# Nanobody design against a lumazine-binding protein

The target is a lumazine-binding protein from Stappia indica, or possibly one domain of it.

Target sequence: MSAQLQESYRQVAAAAEAYAIAFHQGDTDELGRLFLPDCKLQFVEDGALRCFAASDWIDLVGSRASAAEQGHAPDFRLASLELAGPDCAAVTIEMTSPPNRFRDVLHLLRIDGTWRIVAKAFHRDLAG

Starting nanobody, numbered sequentially along the chain: QVQLQESGGGLVQAGGSLKLSCTASGLISGLQGLGWFRQIARKKREFVASIWIADGEINYLDSVKGRFIISRDDAKNTLYLQMNSLKPEDTAVYYCAALGEESSGNVVTLYIYWGQGTQVTVSS

Modelled complex:
Amino acid sequence: MSAQLQESYRQVAAAAEAYAIAFHQGDTDELGRLFLPDCKLQFVEDGALRCFAASDWIDLVGSRASAAEQGHAPDFRLASLELAGPDCAAVTIEMTSPPNRFRDVLHLLRIDGTWRIVAKAFHRDLAG
Amino acid sequence: QVQLQESGGGLVQAGGSLKLSCTASGLISGLQGLGWFRQIARKKREFVASIWIADGEINYLDSVKGRFIISRDDAKNTLYLQMNSLKPEDTAVYYCAALGEESSGNVVTLYIYWGQGTQVTVSS
Repeated sequence: MSAQLQESYRQVAAAAEAYAIAFHQGDTDELGRLFLPDCKLQFVEDGALRCFAASDWIDLVGSRASAAEQGHAPDFRLASLELAGPDCAAVTIEMTSPPNRFRDVLHLLRIDGTWRIVAKAFHRDLAG
Repeated sequence: QVQLQESGGGLVQAGGSLKLSCTASGLISGLQGLGWFRQIARKKREFVASIWIADGEINYLDSVKGRFIISRDDAKNTLYLQMNSLKPEDTAVYYCAALGEESSGNVVTLYIYWGQGTQVTVSS
């Protein structure tokens, strides 16, 4: 494995952790730096596919109290990270943001030297 | 499609009050949330206040809590923002926003619709 692939692993892990922290904090500036604005966020609810553009989703994150503002500590785990070369990655993150528990599947690409989230699909449960 | 029109902006001295209005028209039956955002010169648009339709939850930016009051009149399809104790830092273009949905087959796409904005200027 080349030194470039090891560095890509570290950079992707850092981007994924920055995402989890930014979501926990409701940090819409950082989320805007991590996501492509027109990428799709997708999930299934009530038997239907639901879709957001990332820019709209980030505005919604900013329109509600964050988990940090509600007094919760960060609670996330990087469940998997897979490189498909030096510029493409997939990451699974488990996060608790009460009352919800999220399992996010992120696709990342390296664009102009920067890793960006270009797609998100997720599953949401109520945390016990 | 939803159209939003703001009004009520203007120039006011610090400590003063303004009330913004936003009238919604078009396919408004599917709206899930309504809110106000503002854009201070040379900064990104920031959240100010929201009302969520299903549960009635209201949220405010911390710096406006206790000074700004969001409300709505469903009969008039109008969202309001009462702004009291205004400070020069509140100077911005204020935007009305609505979260709606559009369905096509088995796919529901969620959109935020934006008004054109109304200028609020608070002089010292």

All structures and outcomes here are computer predictions, and none has been measured.

## 1. Positions 107 and 109

The first variant changes the binder's valine 107 to tryptophan and threonine 109 to valine, and it ranks far worse than the starting design, which remains the template. Both positions lie in CDR3, alongside a strand of the target. Val107 rests against the target's Leu49, while Thr109 only grazes its Cys51. The variant cannot be placed reliably, so its contacts are unknown. Tryptophan may be too bulky beside Leu49, but the loss of the threonine hydroxyl could also matter.

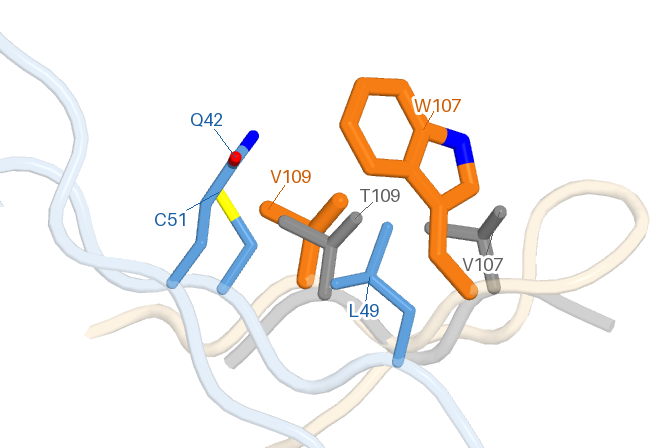
Valine 107 to tryptophan and threonine 109 to valine near the target's Gln42, Leu49 and Cys51, with old side chains in gray, new ones in orange and target residues in blue. Dashes in these pictures mark polar contacts in a single prediction; the text counts only contacts that most of the models share.

## 2. Positions 108 and 112

With valine 108 to arginine and isoleucine 112 to asparagine, both in CDR3, the modelled interface deteriorates sharply. In the template, Val108 forms backbone hydrogen bonds with the target's Leu49 and Cys51, as neighboring strands do in a β-sheet, and its side chain lies against the target's Arg50. Ile112 touches Asp56 on a target helix. No dependable binding mode emerges for the variant. Placing a positive charge beside Arg50 is one plausible cost, and giving up a hydrophobic side chain at the helix is another.

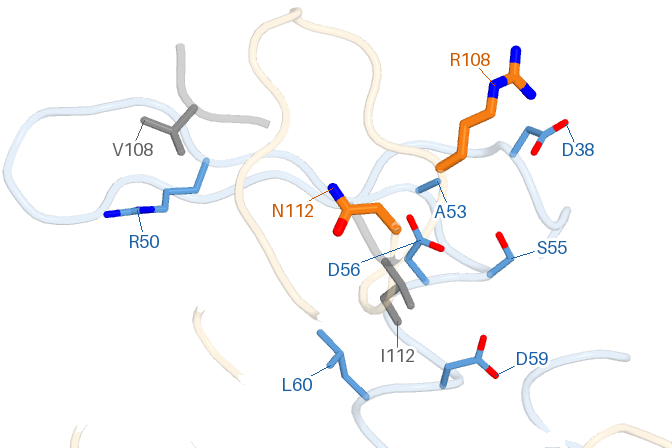
Valine 108 to arginine and isoleucine 112 to asparagine, overlaid on the template's pose, with target residues including Arg50, Asp56, Asp59 and Leu60.

## 3. Positions 101 and 108

Mutating glutamate 101 to threonine and valine 108 to proline gives a variant that ranks far below the template. The binder's Glu101, in CDR3, forms a salt bridge with the target's Arg50, which neutral threonine cannot do. Proline lacks a backbone NH, so it cannot fully reproduce the strand pairing of Val108. Either loss might explain why the model finds no convincing arrangement of the complex.

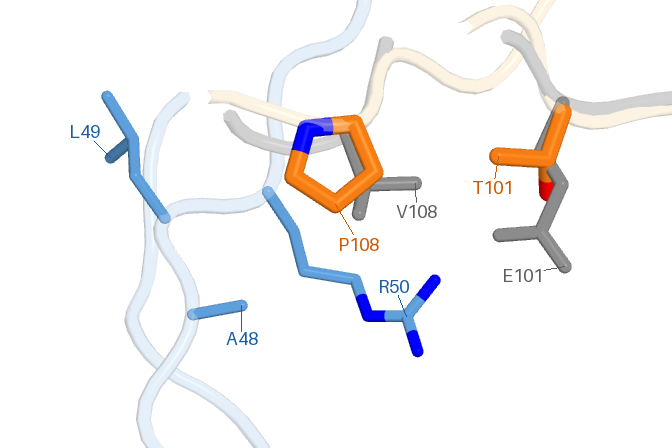
Valine 108 to proline and glutamate 101 to threonine, superimposed on the template's pose beside the target's Ala48, Leu49 and Arg50.

## 4. Positions 29 and 110

Serine 29 to glycine, together with leucine 110 to proline, ranks worse. Position 29, in CDR1, has no lasting contact with the target before or after. The binder's Leu110 extends the CDR3 pairing through a backbone hydrogen bond to the target's Cys51 and leans against its Phe52. Pro110 touches both residues, but the hydrogen bond is gone. That is the likelier cause, although a more flexible CDR1 cannot be excluded.

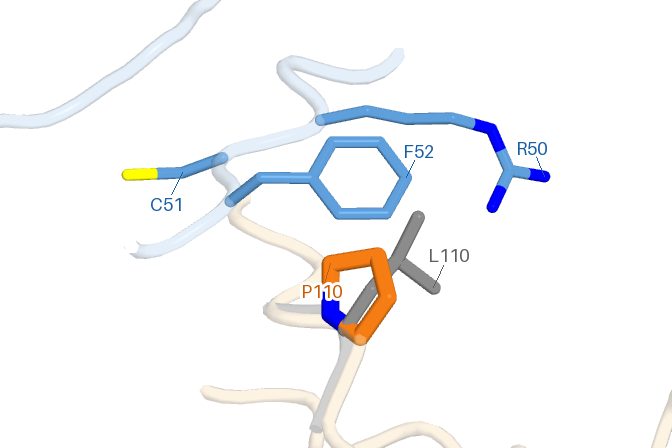
Leucine 110 to proline beside the target's Arg50, Cys51 and Phe52.

## 5. Positions 106 and 107

The modelled interface deteriorates greatly with asparagine 106 to isoleucine and valine 107 to arginine. Both CDR3 residues meet the target's Leu49 in the template, Asn106 through a backbone hydrogen bond and Val107 through nonpolar contact. The variant's position is too uncertain to read contacts from. Arginine, like tryptophan earlier, is much larger than valine, so position 107 may prefer a compact side chain, though neither mutation is tested alone.

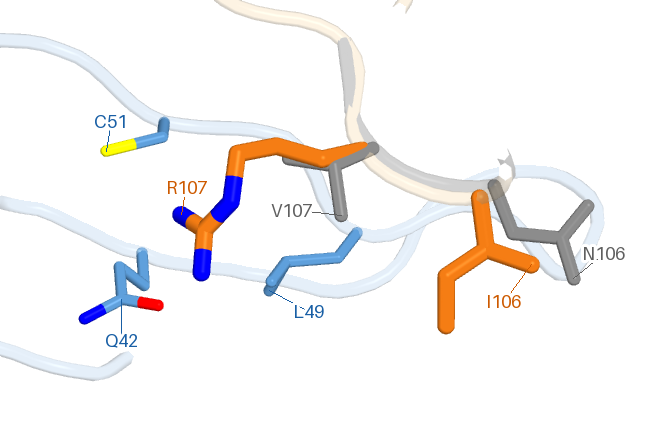
Valine 107 to arginine and asparagine 106 to isoleucine near the target's Gln42, Leu49 and Cys51.

## 6. Positions 99 and 108

This variant carries leucine 99 to valine and valine 108 to glutamate, and it ranks much worse. The template's Leu99, near the start of CDR3, touches Leu60 on the target helix, and valine has a shorter reach. Glutamate at 108 might seem a natural partner for the target's Arg50, but it forms strands less readily than valine and brings a second acid to an arginine already paired with the binder's Glu101. These remain possibilities, since no trustworthy complex is predicted.

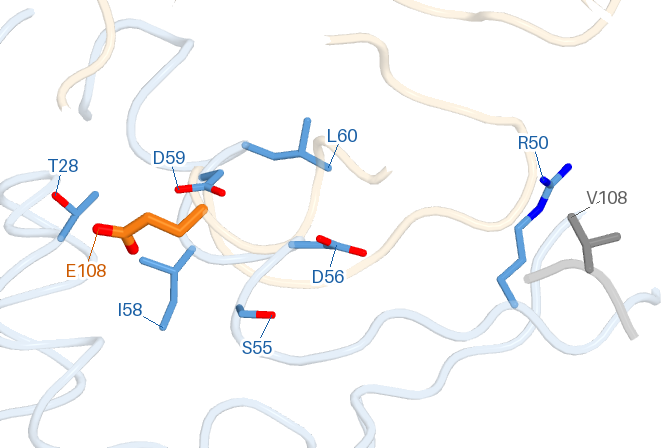
Valine 108 to glutamate, overlaid on the template's pose, with target residues including Arg50, Asp56, Asp59 and Leu60.

## 7. Positions 52 and 99

Tryptophan 52 to aspartate, paired with leucine 99 to tyrosine, also ranks far worse. The binder's Trp52, in CDR2, spreads its ring over the target's Leu60 and Arg64. Aspartate could attract the arginine but cannot cover that surface, while tyrosine at 99 may crowd the same leucine. The model settles on no clear placement, and the starting design is still the template.

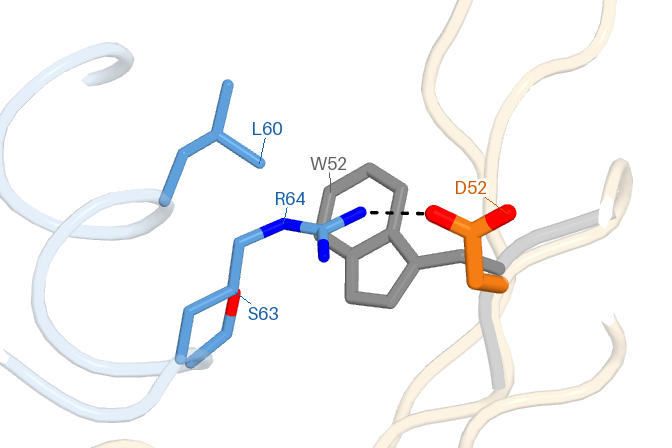
Tryptophan 52 to aspartate facing the target's Leu60, Ser63 and Arg64.

## 8. Positions 108 and 111

With valine 108 to isoleucine and tyrosine 111 to arginine, the modelled interface improves. Ile108 keeps the backbone bonds to the target's Leu49 and Cys51 and the contact with Arg50. Like valine, it is β-branched and suits a strand, but it offers more nonpolar surface. Arg111 only brushes the target's Asp56, as the tyrosine did.

Elsewhere, the binder's Trp52 gains contact with the target's Ser63 and its Leu110 reaches the target's Phe43, while its Asn106 loses the backbone bond to Leu49. The gain may reflect a slightly different seating of the binder and cannot be assigned to either mutation. Both are carried into the new template.

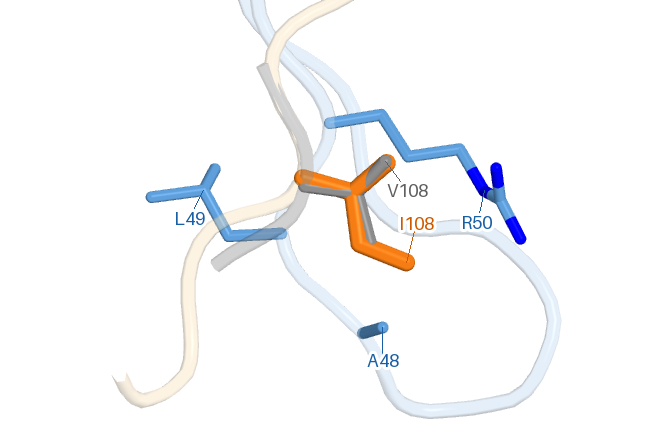
Valine 108 to isoleucine alongside the target's Ala48, Leu49 and Arg50.

## 9. Positions 59 and 108

Changing asparagine 59 to arginine and isoleucine 108 to serine makes the design rank far worse than the new template. Asn59, in CDR2, touches the target's Arg64 and hydrogen bonds to the backbone of its Ala65. Arg59 gives up those interactions, instead resting against Ala65 and forming a salt bridge with the target's Glu69. Ser108 preserves the strand pairing but no longer lies against Arg50. The new salt bridge does not rescue the variant, and backbone pairing may need side-chain packing to support it.

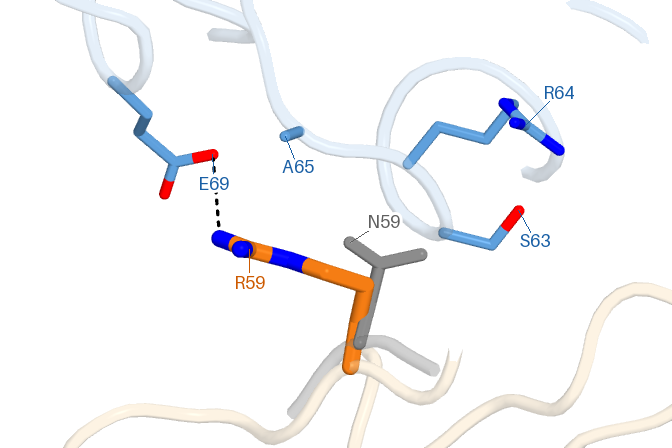
Asparagine 59 to arginine near the target's Ser63, Arg64, Ala65 and Glu69.

## 10. Positions 52 and 59

Two CDR2 mutations, tryptophan 52 to asparagine and asparagine 59 to methionine, cause the modelled interface to deteriorate severely. In the template, Trp52 covers the target's Leu60, Ser63 and Arg64 and hydrogen bonds to the Ser63 backbone. Methionine at 59 cannot replace the asparagine's bond to the target's Ala65. The variant has no reliable docked structure. Both small polar replacements for Trp52 have now accompanied large losses, which suggests that the ring matters, though each comes with a second mutation.

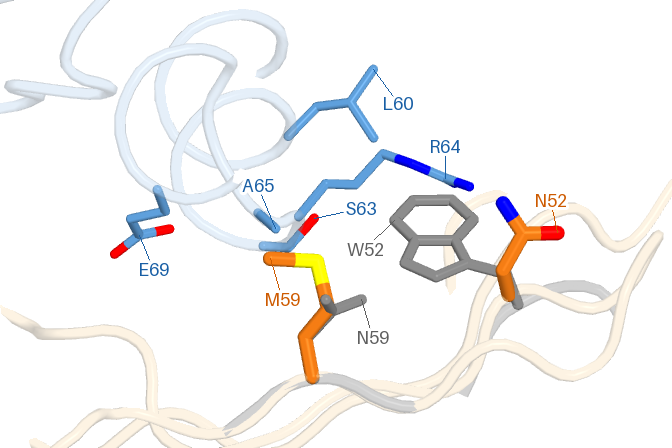
Tryptophan 52 to asparagine and asparagine 59 to methionine, superimposed on the template's pose near the target's Leu60, Ser63, Arg64, Ala65 and Glu69.

## 11. Positions 108 and 110

Isoleucine 108 to glutamate with leucine 110 to methionine ranks far below the template. Glu108 keeps the backbone pairing, touches the target's Ala48 and Arg50, and forms a salt bridge with the latter. Met110 retains the bond to the target's Cys51 and the contact with Phe52 but loses Phe43. The binder's Trp52 also loses its contact and hydrogen bond with the target's Ser63. Lost packing appears to outweigh the added charge pair, perhaps because exposed salt bridges must compete with water.

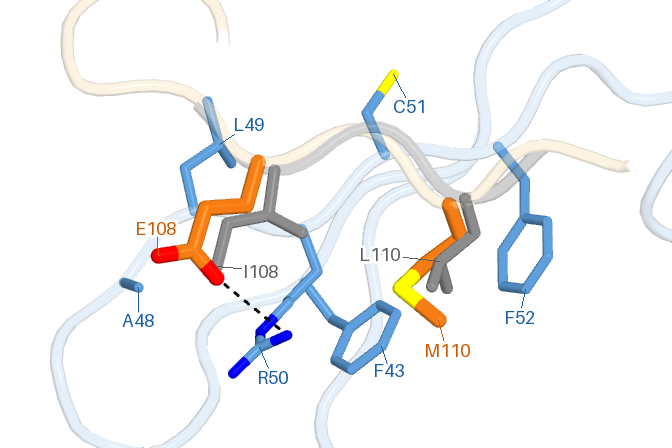
Isoleucine 108 to glutamate and leucine 110 to methionine beside the target's Phe43 and its strand from Ala48 to Phe52.

## 12. Positions 99 and 109

Leucine 99 to serine and threonine 109 to tyrosine together rank better. Ser99 keeps only a faint contact with the target's Leu60, while Tyr109 lies properly against its Cys51, which threonine merely skimmed. The binder's Ile112 now reaches Leu60, and its Glu57 gains a hydrogen bond to the backbone of the target's Ala65. The aromatic ring may cover the strand better, and the smaller serine may let CDR3 settle differently against the helix. Their effects cannot be separated, and this variant becomes the template.

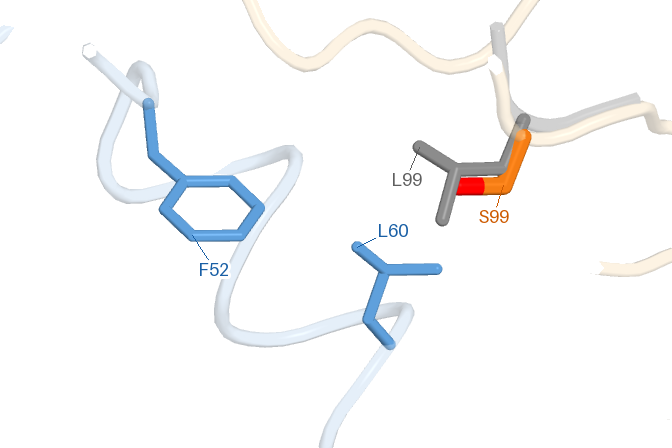
Leucine 99 to serine near the target's Phe52 and Leu60.

## 13. Positions 50 and 106

The modelled interface deteriorates markedly with serine 50 to aspartate and asparagine 106 to threonine. The binder's Ser50, in CDR2, hydrogen bonds to the backbone of the target's Ser63, whereas Asn106 now hardly meets the target's Leu49. The model cannot position this variant with confidence. Suspicion falls mainly on the aspartate: if the serine donates its bond to a backbone carbonyl, a carboxylate could not substitute and would be costly to bury.

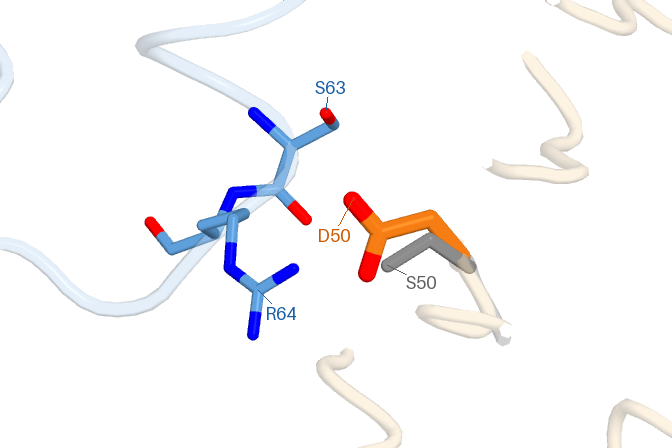
Serine 50 to aspartate, overlaid on the template's pose beside the target's Ser63 and Arg64.

## 14. Positions 59 and 110

The variant with asparagine 59 to glycine and leucine 110 to isoleucine ranks better and takes over as the template. Asn59 touches the target's Arg64 and hydrogen bonds to the backbones of its Ser63 and Ala65, yet Gly59 makes no steady contact. Ile110 keeps the leucine's contacts with the target's Phe43 and Phe52 and its backbone bond to Cys51. The contacts do not explain the gain, although β-branching at 110 may favor the strand conformation. The asparagine's hydrogen bonds are evidently dispensable in this setting.

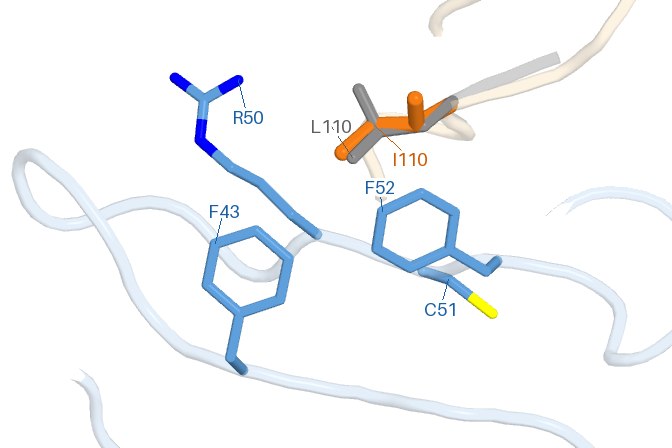
Leucine 110 to isoleucine among the target's Phe43, Arg50, Cys51 and Phe52.

## 15. Positions 57 and 110

Glutamate 57 to aspartate and isoleucine 110 to valine each remove one carbon, and the variant ranks far worse. Asp57, in CDR2, keeps the salt bridge with the target's Arg64 but loses the glutamate's packing against it and the hydrogen bond to the target's Ala65. Val110 keeps the Cys51 bond and the Phe52 contact but falls short of the target's Phe43. Charge and branching are preserved, so reach seems to matter at one or both positions. The template is unchanged.

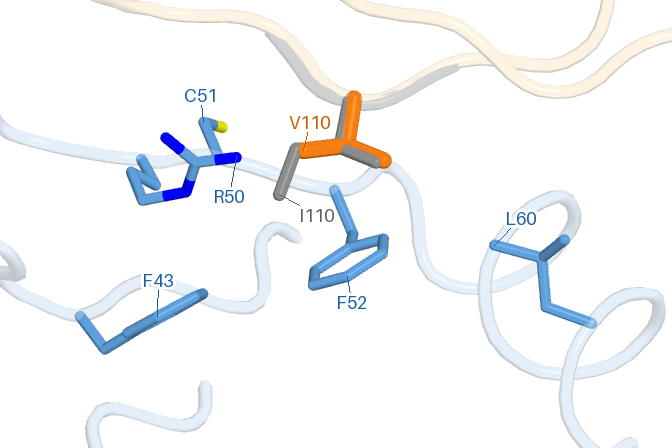
Isoleucine 110 to valine with the target's Phe43, Arg50, Cys51, Phe52 and Leu60.

## What the target wants from a binder

The best design is variant 14, which ranks far better than the start and has a confidently predicted interface. It carries Gly59, Ser99, Ile108, Tyr109, Ile110 and Arg111.

Final sequence: QVQLQESGGGLVQAGGSLKLSCTASGLISGLQGLGWFRQIARKKREFVASIWIADGEIGYLDSVKGRFIISRDDAKNTLYLQMNSLKPEDTAVYYCAASGEESSGNVIYIRIYWGQGTQVTVSS

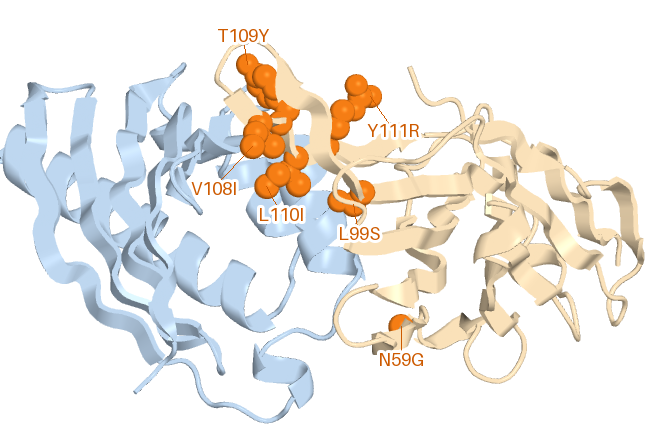
The whole final complex, with the target in pale blue, the binder in pale orange and side chains that differ from the start as orange spheres.

The predictions favor a CDR3 that pairs with the target strand from Leu49 to Phe52. Binder positions 108 and 110 supply the backbone bonds and fare best with isoleucine, which lies against the target's Arg50 at 108 and reaches its Phe43 and Phe52 at 110. Compact Val107 and aromatic Tyr109 cover the target's Leu49 and Cys51, and acidic Glu101 pairs with Arg50.

Along the target helix and following loop, the favored binder keeps the broad ring of Trp52 over Leu60, Ser63 and Arg64, with small Ser50 bonding to the Ser63 backbone. Its Asp55 and Glu57 pair with Arg64, the longer glutamate also reaching Ala65. Hydrophobic Ile112 and the framework's Phe37 and Phe47 cover more of the helix, while positions 59 and 99 can be small.

The predictions disfavor proline in the pairing strand, charged or small polar residues at 108, large ones at 107, aspartate at 50, loss of the ring at 52, and shorter side chains at 57 and 110. New salt bridges do not appear to make up for lost packing. Because every variant changes two residues, these preferences are inferences from pairs of mutations.